# Case study: a nanobody against a bacterial DUF433 domain

The target is a DUF433 domain-containing protein from bacteria, and the binder is a nanobody, a single antibody domain that reaches its target mainly through three loops, CDR1 to CDR3. Every structure and every binding effect described here was computed, and none was measured.

Target sequence: MDEQELIERYIDLETDRYPGGRADARLREYGVPVWALIGQLRALDGNVDELARDYELPREAVEAALGYYRCNKEYIDARLLLNSA

Starting nanobody sequence: QVQLVESGGGLVQAGGSLRLSCAASRSDVNLLDMGWYRQAPGKQRELVADINNRGEIYYADSVKGRFTIARDNAKNTAYLQMNSLKPEDTAVYYCNALEGSGFIRNLWGQGTQVTVSS

Modelled complex:
């Protein structure tokens, strides 16, 4: 399944419902923000399998979050920096 | 281990007001975004209002101007002031919060019924 199809399946793209817009996108159904997954992935030194296991997510949902991040990197990185302020 | 405890729901006539509260069960938590969702019978759960830890706020169009969300970070509590209530506001209202600093949990309250009679 290509990256865009994963994103559309797993990421709630109606992001104007959140204060941060694209920066605040969440997984459909599970409700976990993409920025939270990216932050934890960094703490896990890029271990995607461990991330999926820790959050009890399908591997494809995590891959979709990674794909979304690659397309919206600037927004997600800025949100992560704001959490530490 | 951390629970969100909702209160303030009930029955009210159209045009009336209610104030919902949502408090974390422990004080040693780091709450980020807090918000309120609602679900009416036969409908999908929808976001009503959200406030992040910087105080930035979102309201659904259907409640804008009538509802006000606020938070008290010292008490780990969010409030939803609901004014000018309408029958279509009838729903179970759920508190939602993000909690953590590394591993972020998406927490839900048990829900509180709001019923607006005409």
């Amino acid at each position: 399944m290509d990256e865009q199809e994963l994103i559309e399946r797993y990421i709630d793209l109606e992001t104007d419902r959140y204060p941060g817009g694209r920066a605040d996108a969440r997984l459909r159904e599970y409700g976990v923000p993409v920025w939270a997954l990216i932050g934890q992935l960094r703490a896990l030194d890029g271990n995607v399998d461990e991330l999926a296991r820790d959050y009890e997510l399908p591997r494809e949902a995590v891959e979709a979050a990674l794909g979304y991040y690659r397309c919206n990197k600037e927004y997600i990185d800025a949100r992560l920096l704001l959490n530490s302020a | 281990q951390v629970q969100l405890v909702e209160s303030g729901g009930g029955l009210v006539q159209a045009g009336g007001s209610l104030r919902l509260s949502c408090a974390a069960s422990r004080s040693d938590v780091n709450l980020l975004d807090m918000g309120w969702y609602r679900q009416a019978p036969g409908k999908q759960r929808e976001l009503v209002a959200d406030i992040n830890n910087r105080g930035e706020i979102y309201y659904a169009d259907s409640v804008k101007g009538r509802f006000t969300i606020a938070r008290d970070n010292a008490k780990n509590t969010a409030y939803l002031q609901m004014n000018s209530l309408k029958p279509e506001d009838t729903a179970v209202y759920y508190c939602n919060a993000l909690e953590g600093s590394g591993f972020i949990r998406n927490l839900w309250g048990q829900g509180t019924q709001v019923t607006v009679s005409s």

Both chains are numbered sequentially from their first residue, so the nanobody numbers do not follow an antibody scheme.

The site on the target combines a loop stretch, including Y18, P19 and R26 to P33, with helical residues such as R17, D24, W35, A36, Q40, Y55, R79 and L82. It is a mixed surface: greasy and aromatic patches lie beside several arginines and a few acids. In the starting model, CDR3 of the nanobody supplied much of the contact. Its L98 lay against the target's R26, P33 and W35, F103 against Q40, D54 and Y55, and I104 against W35 and A36, while N96 and N106 both hydrogen-bonded to R26. From CDR1, L32 packed against W35, and D33 formed a salt bridge with R79 while sitting near the like-charged D24. CDR2 contributed Y58, against R17 and P19, and R54, which packed against L82 but lay close to the like-charged R79. Each round below edits the template, meaning the best design so far.

1. The first round tested N52M in CDR2. N52 is a small polar residue that made only slight contact with the target's P19. The edit puts a longer, greasier side chain there. N52M was predicted to be unfavorable for binding, and the template stayed as it was. In the model M52 did no more than graze R79, a charged residue that offers a greasy side chain little, which may be part of the reason. With so little contact before or after, the model does not really explain the loss.

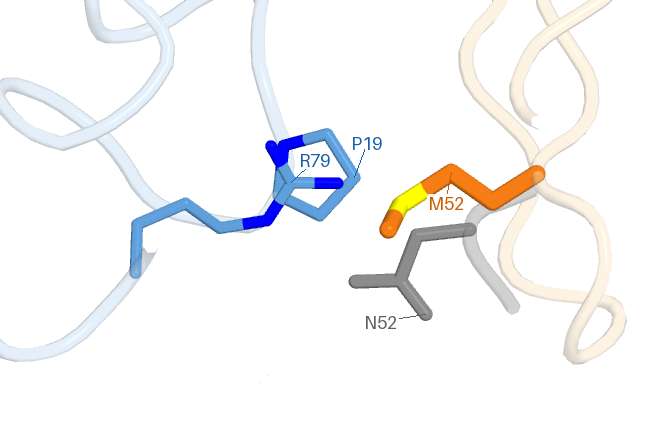
The N52M edit, with the old side chain in gray, the new one in orange and the target's P19 and R79 in blue. Each close-up shows one of several predicted models, with close polar atoms joined by dashes; a bond that most other predictions lack is treated as absent in the text.

2. This round joined two edits, Y58F/G100F. Y58, in CDR2, packed against the target's R17 and P19, and the edit removes its hydroxyl while keeping the ring. G100, in CDR3, had no lasting contact with the target, and the edit gives it a large aromatic side chain. With Y58F/G100F, the association of this binder with the target was predicted to deteriorate sharply, and the template was kept. The variant's placement on the target could not be modelled reliably, so there are no new contacts to read. A bulky ring replacing glycine may have disturbed CDR3, but the two edits came together and the loss cannot be assigned to either.

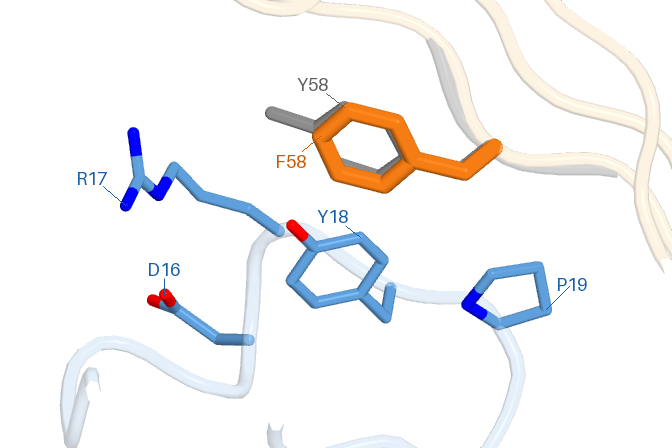
The Y58F edit laid onto the template's pose, with the target's D16, R17, Y18 and P19.

3. Next came I104Y in CDR3. I104 packed against the target's W35 and A36, and its backbone hydrogen-bonded to Y55. The edit replaces a compact greasy side chain with a larger aromatic one carrying a hydroxyl. Regarding the target, the I104Y variant was predicted to be a worse binder than the template, which was not changed. No dependable pose came out of the modelling. The likeliest reason is size: tyrosine may be too large for the space isoleucine filled.

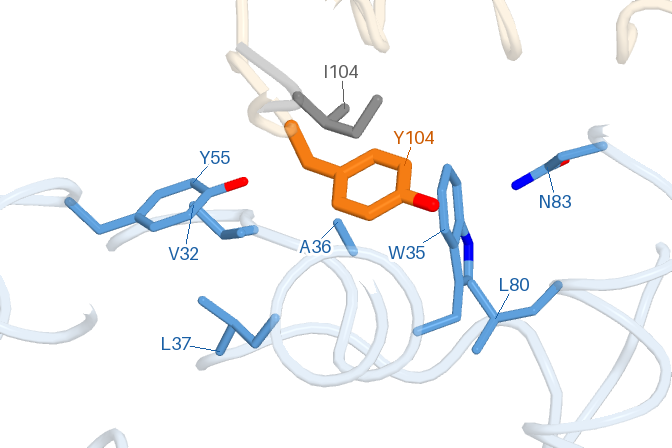
The I104Y edit laid onto the template's pose, with the target's V32, W35, A36, L37, Y55, L80 and N83.

4. The same position was edited again, this time as I104F. The template still had I104 against the target's W35 and A36, with its backbone bonded to Y55. Phenylalanine is as greasy as isoleucine but larger, and it lacks tyrosine's hydroxyl. I104F was predicted to weaken binding to the target, and the template stood. Once more the modelled pose was too uncertain to give contacts. Since the ring fared badly with and without the hydroxyl, bulk seems a better explanation than polarity.

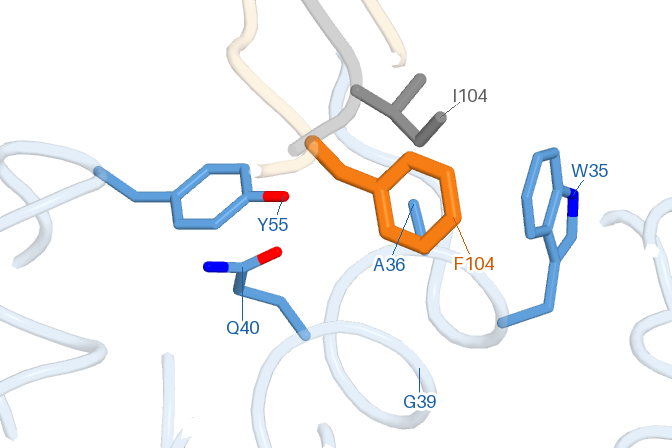
The I104F edit, with the target's W35, A36, G39, Q40 and Y55.

5. The edit was F103W, also in CDR3. F103 packed against the target's Q40, D54 and Y55, and its backbone hydrogen-bonded to Q40. Tryptophan keeps the aromatic character but is larger. F103W was predicted to be unfavorable for binding, so the template was retained. W103 packed against Q40 and L44 but no longer against D54 or Y55, and the backbone bond to Q40 was gone. The bigger ring was probably accommodated only by giving up part of the original contact.

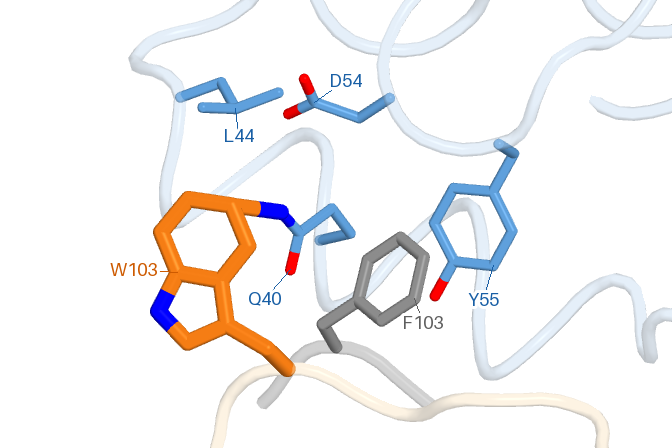
The F103W edit, with the target's Q40, L44, D54 and Y55.

6. Two CDR2 edits were made together, D50Y/Y59F. D50 made only slight contact with the target's P19 and R26, and Y59 had no lasting contact at all. The first edit exchanges a small acid for a large aromatic residue, and the second removes a hydroxyl. With D50Y/Y59F, the association of this binder with the target was predicted to improve by a large margin, and the double variant became the new template. Y50 packed against Y18, P19 and R26, while F59 only brushed R17. Elsewhere, the binder's Q44 gained a hydrogen bond to E29, D33 exchanged its salt bridge with R79 for one with R26, and N96 lost its bond to R26. The broad new contact of Y50 is a plausible source of the gain, though the edits were not tested separately.

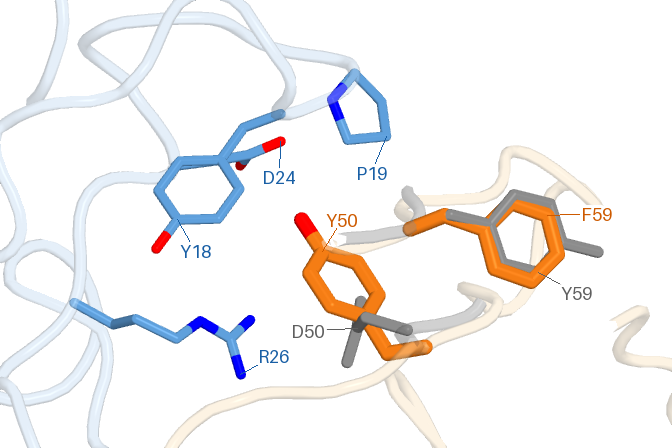
The D50Y/Y59F edits, with the old binder laid onto the new pose and the target's Y18, P19, D24 and R26.

7. D33G was tried in CDR1. In the new template, D33 formed a salt bridge with the target's R26. Glycine has no side chain, so the edit removes both the charge and the contact. Regarding the target, the D33G variant was predicted to be a far worse binder than the template, which was kept. The modelling gave no trustworthy pose. The simplest inference is that R26 was left without its partner of opposite charge.

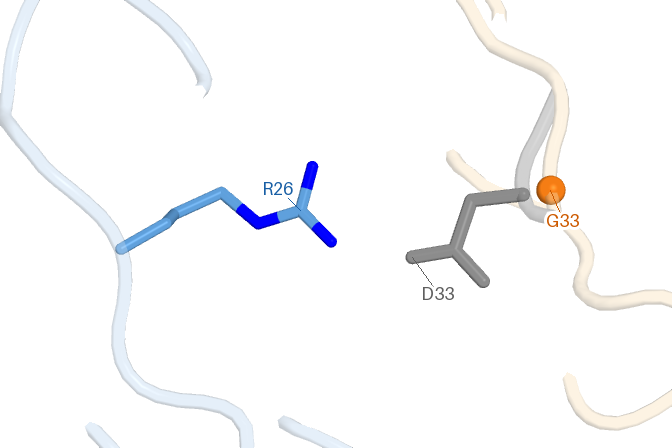
The D33G edit laid onto the template's pose, with the target's R26.

8. This round combined F59W/I104D. F59, in CDR2, only brushed the target's R17. I104, in CDR3, still packed against W35 and A36 and bonded through its backbone to Y55. The edits enlarge an aromatic residue at the first position and put a negative charge in place of a greasy side chain at the second. F59W/I104D was predicted to weaken binding to the target severely, and the template was unchanged. Neither new residue could be placed with any assurance. A charge set against W35 and A36 would be expected to cost binding, but the pair was tested only as a pair.

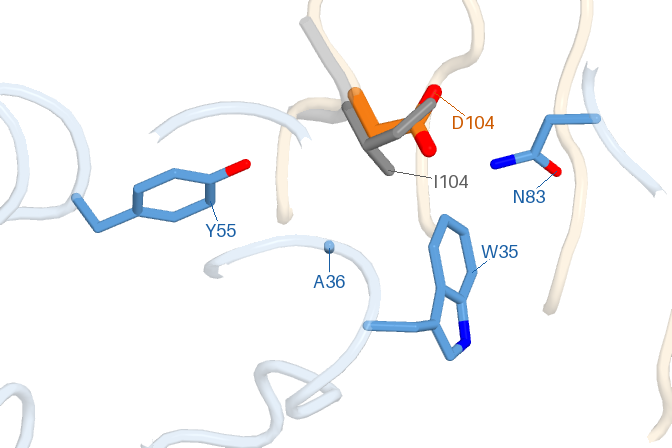
The I104D edit laid onto the template's pose, with the target's W35, A36, Y55 and N83.

9. I57T, in CDR2, was a small change. I57 touched the target's P19 only lightly, and threonine is somewhat smaller and more polar. I57T was predicted to be neutral for binding, and the existing template was carried on. T57 kept the same light touch on P19, and the binder's R54 no longer sat close to the like-charged R79. A position with so little contact probably has little to lose.

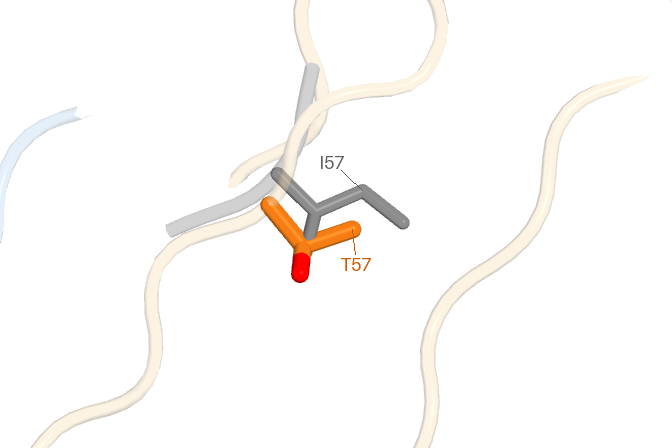
The I57T edit, where no target residue is close enough to be drawn.

10. F103V returned to CDR3. F103 packed against the target's Q40, D54 and Y55. Valine is greasy too, but much smaller and not aromatic. With F103V, the association of this binder with the target was predicted to deteriorate greatly, so the template remained. The whole pose shifted, and V103 packed only against A43. L32 gained contact with N83, D33 a salt bridge with R79, and Y37 a hydrogen bond to R26, while N106 lost its contacts with Y30 and V32. Valine is probably too small to fill the place of the ring, and the new contacts evidently did not make up for it.

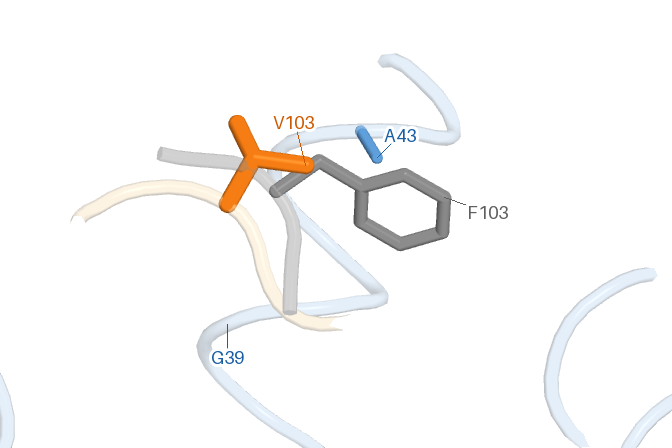
The F103V edit, with the old binder laid onto the new pose and the target's G39 and A43.

11. The edit was N106L, near the end of CDR3. N106 hydrogen-bonded to the backbone of the target's Y30 and packed against V32. Leucine gives up the hydrogen bond and offers a larger greasy surface. Regarding the target, the N106L variant was predicted to be a better binder than the template, and it took over as the new one. L106 packed against V32 and Y55. The binder's Y37 now hydrogen-bonded to R26 and to the backbone of G31 and packed against E29, while F103 lost its packing on Q40, D54 and Y55. A greasy side chain probably suits V32 and the ring of Y55 better than an amide does.

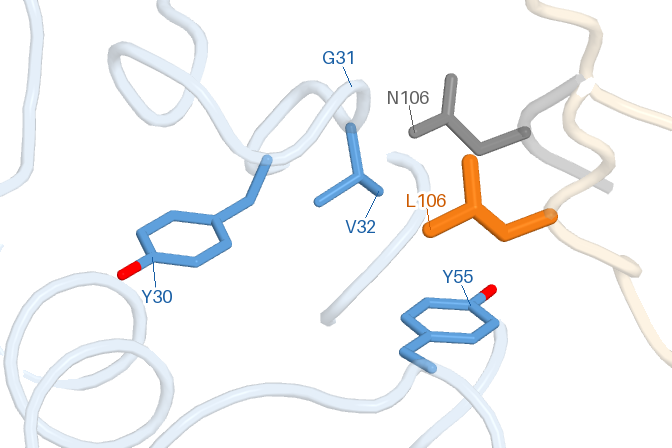
The N106L edit, with the target's Y30, G31, V32 and Y55.

12. Y58V went back to CDR2. Y58 packed against the target's R17 and Y18. Valine is much smaller and has neither ring nor hydroxyl. Y58V was predicted to weaken binding to the target strongly, and the template was kept. V58 still lay against R17 and Y18, but L32 lost W35, and Y37 lost its bond to R26 and its packing on E29. F103 regained Q40 and Y55, and D61 came near the like-charged E14. The smaller side chain presumably covers less of R17 and Y18, though the contacts alone hardly account for so large a drop.

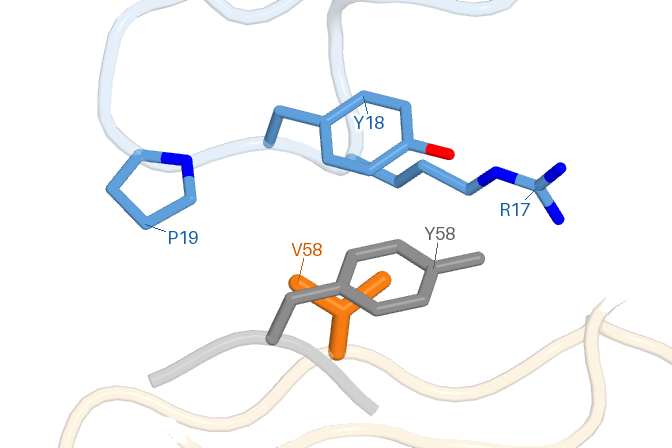
The Y58V edit, with the target's R17, Y18 and P19.

13. D33L was the next edit in CDR1. D33 held its salt bridge with the target's R26, and leucine replaces the acid with a larger, uncharged, greasy side chain. D33L was predicted to be highly unfavorable for binding, and the template did not change. The model gave no reliable placement for L33. As with glycine, the missing negative charge opposite R26 is the likely reason.

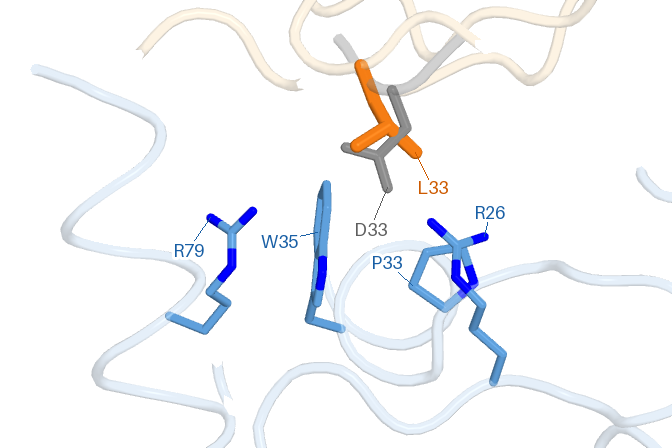
The D33L edit, with the target's R26, P33, W35 and R79.

14. Position 33 was edited once more, as D33E. Here the acid that bridged to the target's R26 is exchanged for another acid with a longer side chain. With D33E, the association of this binder with the target was predicted to improve, and the variant became the template. E33 kept the salt bridge with R26. L47 now packed against R26 as well, and L106 moved its packing from V32 to G31. N96 lost its contact with G31, and E56 came near the like-charged D24. The extra length may let the acid meet R26 more comfortably, but the contact itself is of the same kind as before.

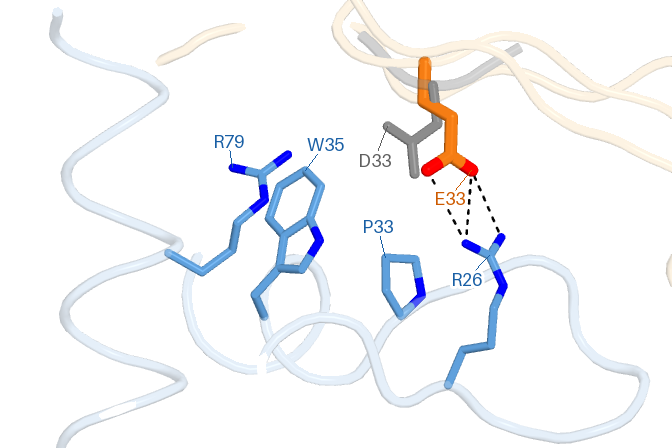
The D33E edit, with the target's R26, P33, W35 and R79.

15. The edit was E33I. E33 formed the salt bridge with the target's R26, and isoleucine brings greasy bulk without charge. Regarding the target, the E33I variant was predicted to be a worse binder than the template, which stayed in place. I33 packed against W35. N96 regained G31 and L106 regained V32, but L106 lost G31 and I104 lost G39. Greasy contact with W35 apparently did not repay the loss of the charge pair.

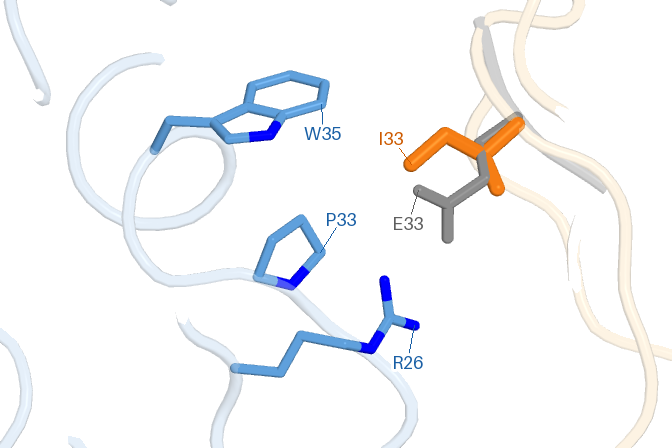
The E33I edit, with the target's R26, P33 and W35.

16. Two edits were joined, Y50R/L98K. Y50, in CDR2, packed against the target's Y18, P19 and R26. L98, in CDR3, packed against P33, W35 and A36. Both edits replace a largely greasy contact with a long, positively charged side chain. Y50R/L98K was predicted to weaken binding to the target drastically, and the template was retained. The binder settled in a different pose, in which R50 had no lasting contact and K98 hydrogen-bonded to the backbone of D54. Positive charges suit neither a site near R26 nor a greasy patch, but the two effects cannot be told apart.

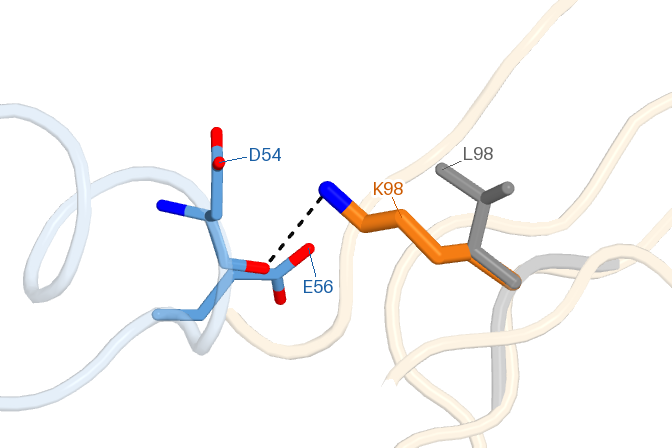
The L98K edit, with the old binder laid onto the new pose and the target's D54 and E56.

17. R54L, in CDR2, removed a positive charge. R54 packed against the target's L82 but sat close to the like-charged R79. R54L was predicted to be neutral for binding, and the template was left as it stood. L54 still packed against L82 and the awkward closeness to R79 was gone, while L106 lost its contact with G31. Relief from the like charge may have been offset by that loss, though the contacts do not settle it.

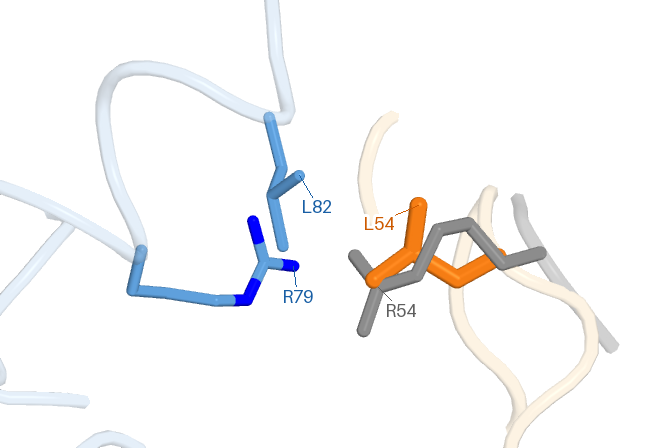
The R54L edit, with the target's R79 and L82.

The best design overall was the variant from round 14, which carries D33E, D50Y, Y59F and N106L relative to the start. It was predicted to bind far better than the starting nanobody.

Final nanobody sequence: QVQLVESGGGLVQAGGSLRLSCAASRSDVNLLEMGWYRQAPGKQRELVAYINNRGEIYFADSVKGRFTIARDNAKNTAYLQMNSLKPEDTAVYYCNALEGSGFIRLLWGQGTQVTVSS

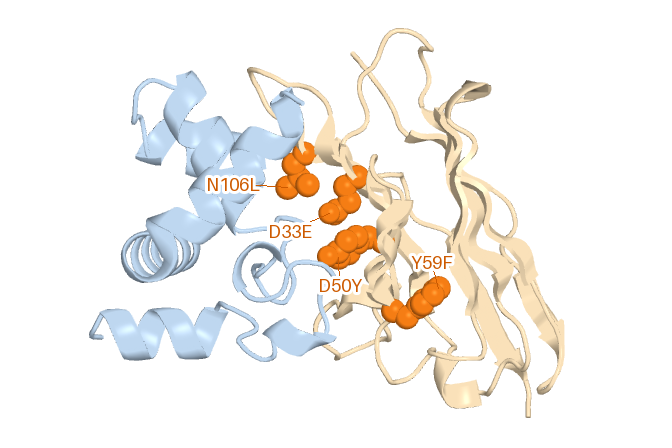
The whole final complex, with the target in pale blue, the binder in pale orange and the side chains that differ from the start as orange spheres.

What this target wants from a binder, as far as the predictions go, is one well-placed acid surrounded by greasy and aromatic contacts. The acid belongs at position 33, opposite the target's R26. Glutamate was favored over aspartate there, and glycine, leucine and isoleucine all did worse. In CDR2, the predictions favor tyrosine at 50, against Y18, P19 and R26, though it arrived together with Y59F. They also favor tyrosine at 58, against R17 and Y18: valine there was much worse, while phenylalanine was tried only alongside a second edit.

In CDR3, the predictions favor leucine at 106, near G31 and Y55, over the original asparagine. Position 103 favors phenylalanine, since both the larger tryptophan and the smaller valine lost ground. Position 104 favors isoleucine, beside A36 and G39: aromatic rings were worse, and aspartate failed in a paired test. Leucine at 98, against P33, W35 and A36, is best kept greasy, though its replacement by lysine was also tested only in a pair.

Positions 54 and 57 tolerated change and leave room for other design needs, whereas methionine at 52 brought a loss the contacts do not explain. The main things to avoid are leaving R26 without its acid, adding positive charge near R26 or the W35 patch, and changing the size of side chains that already fit.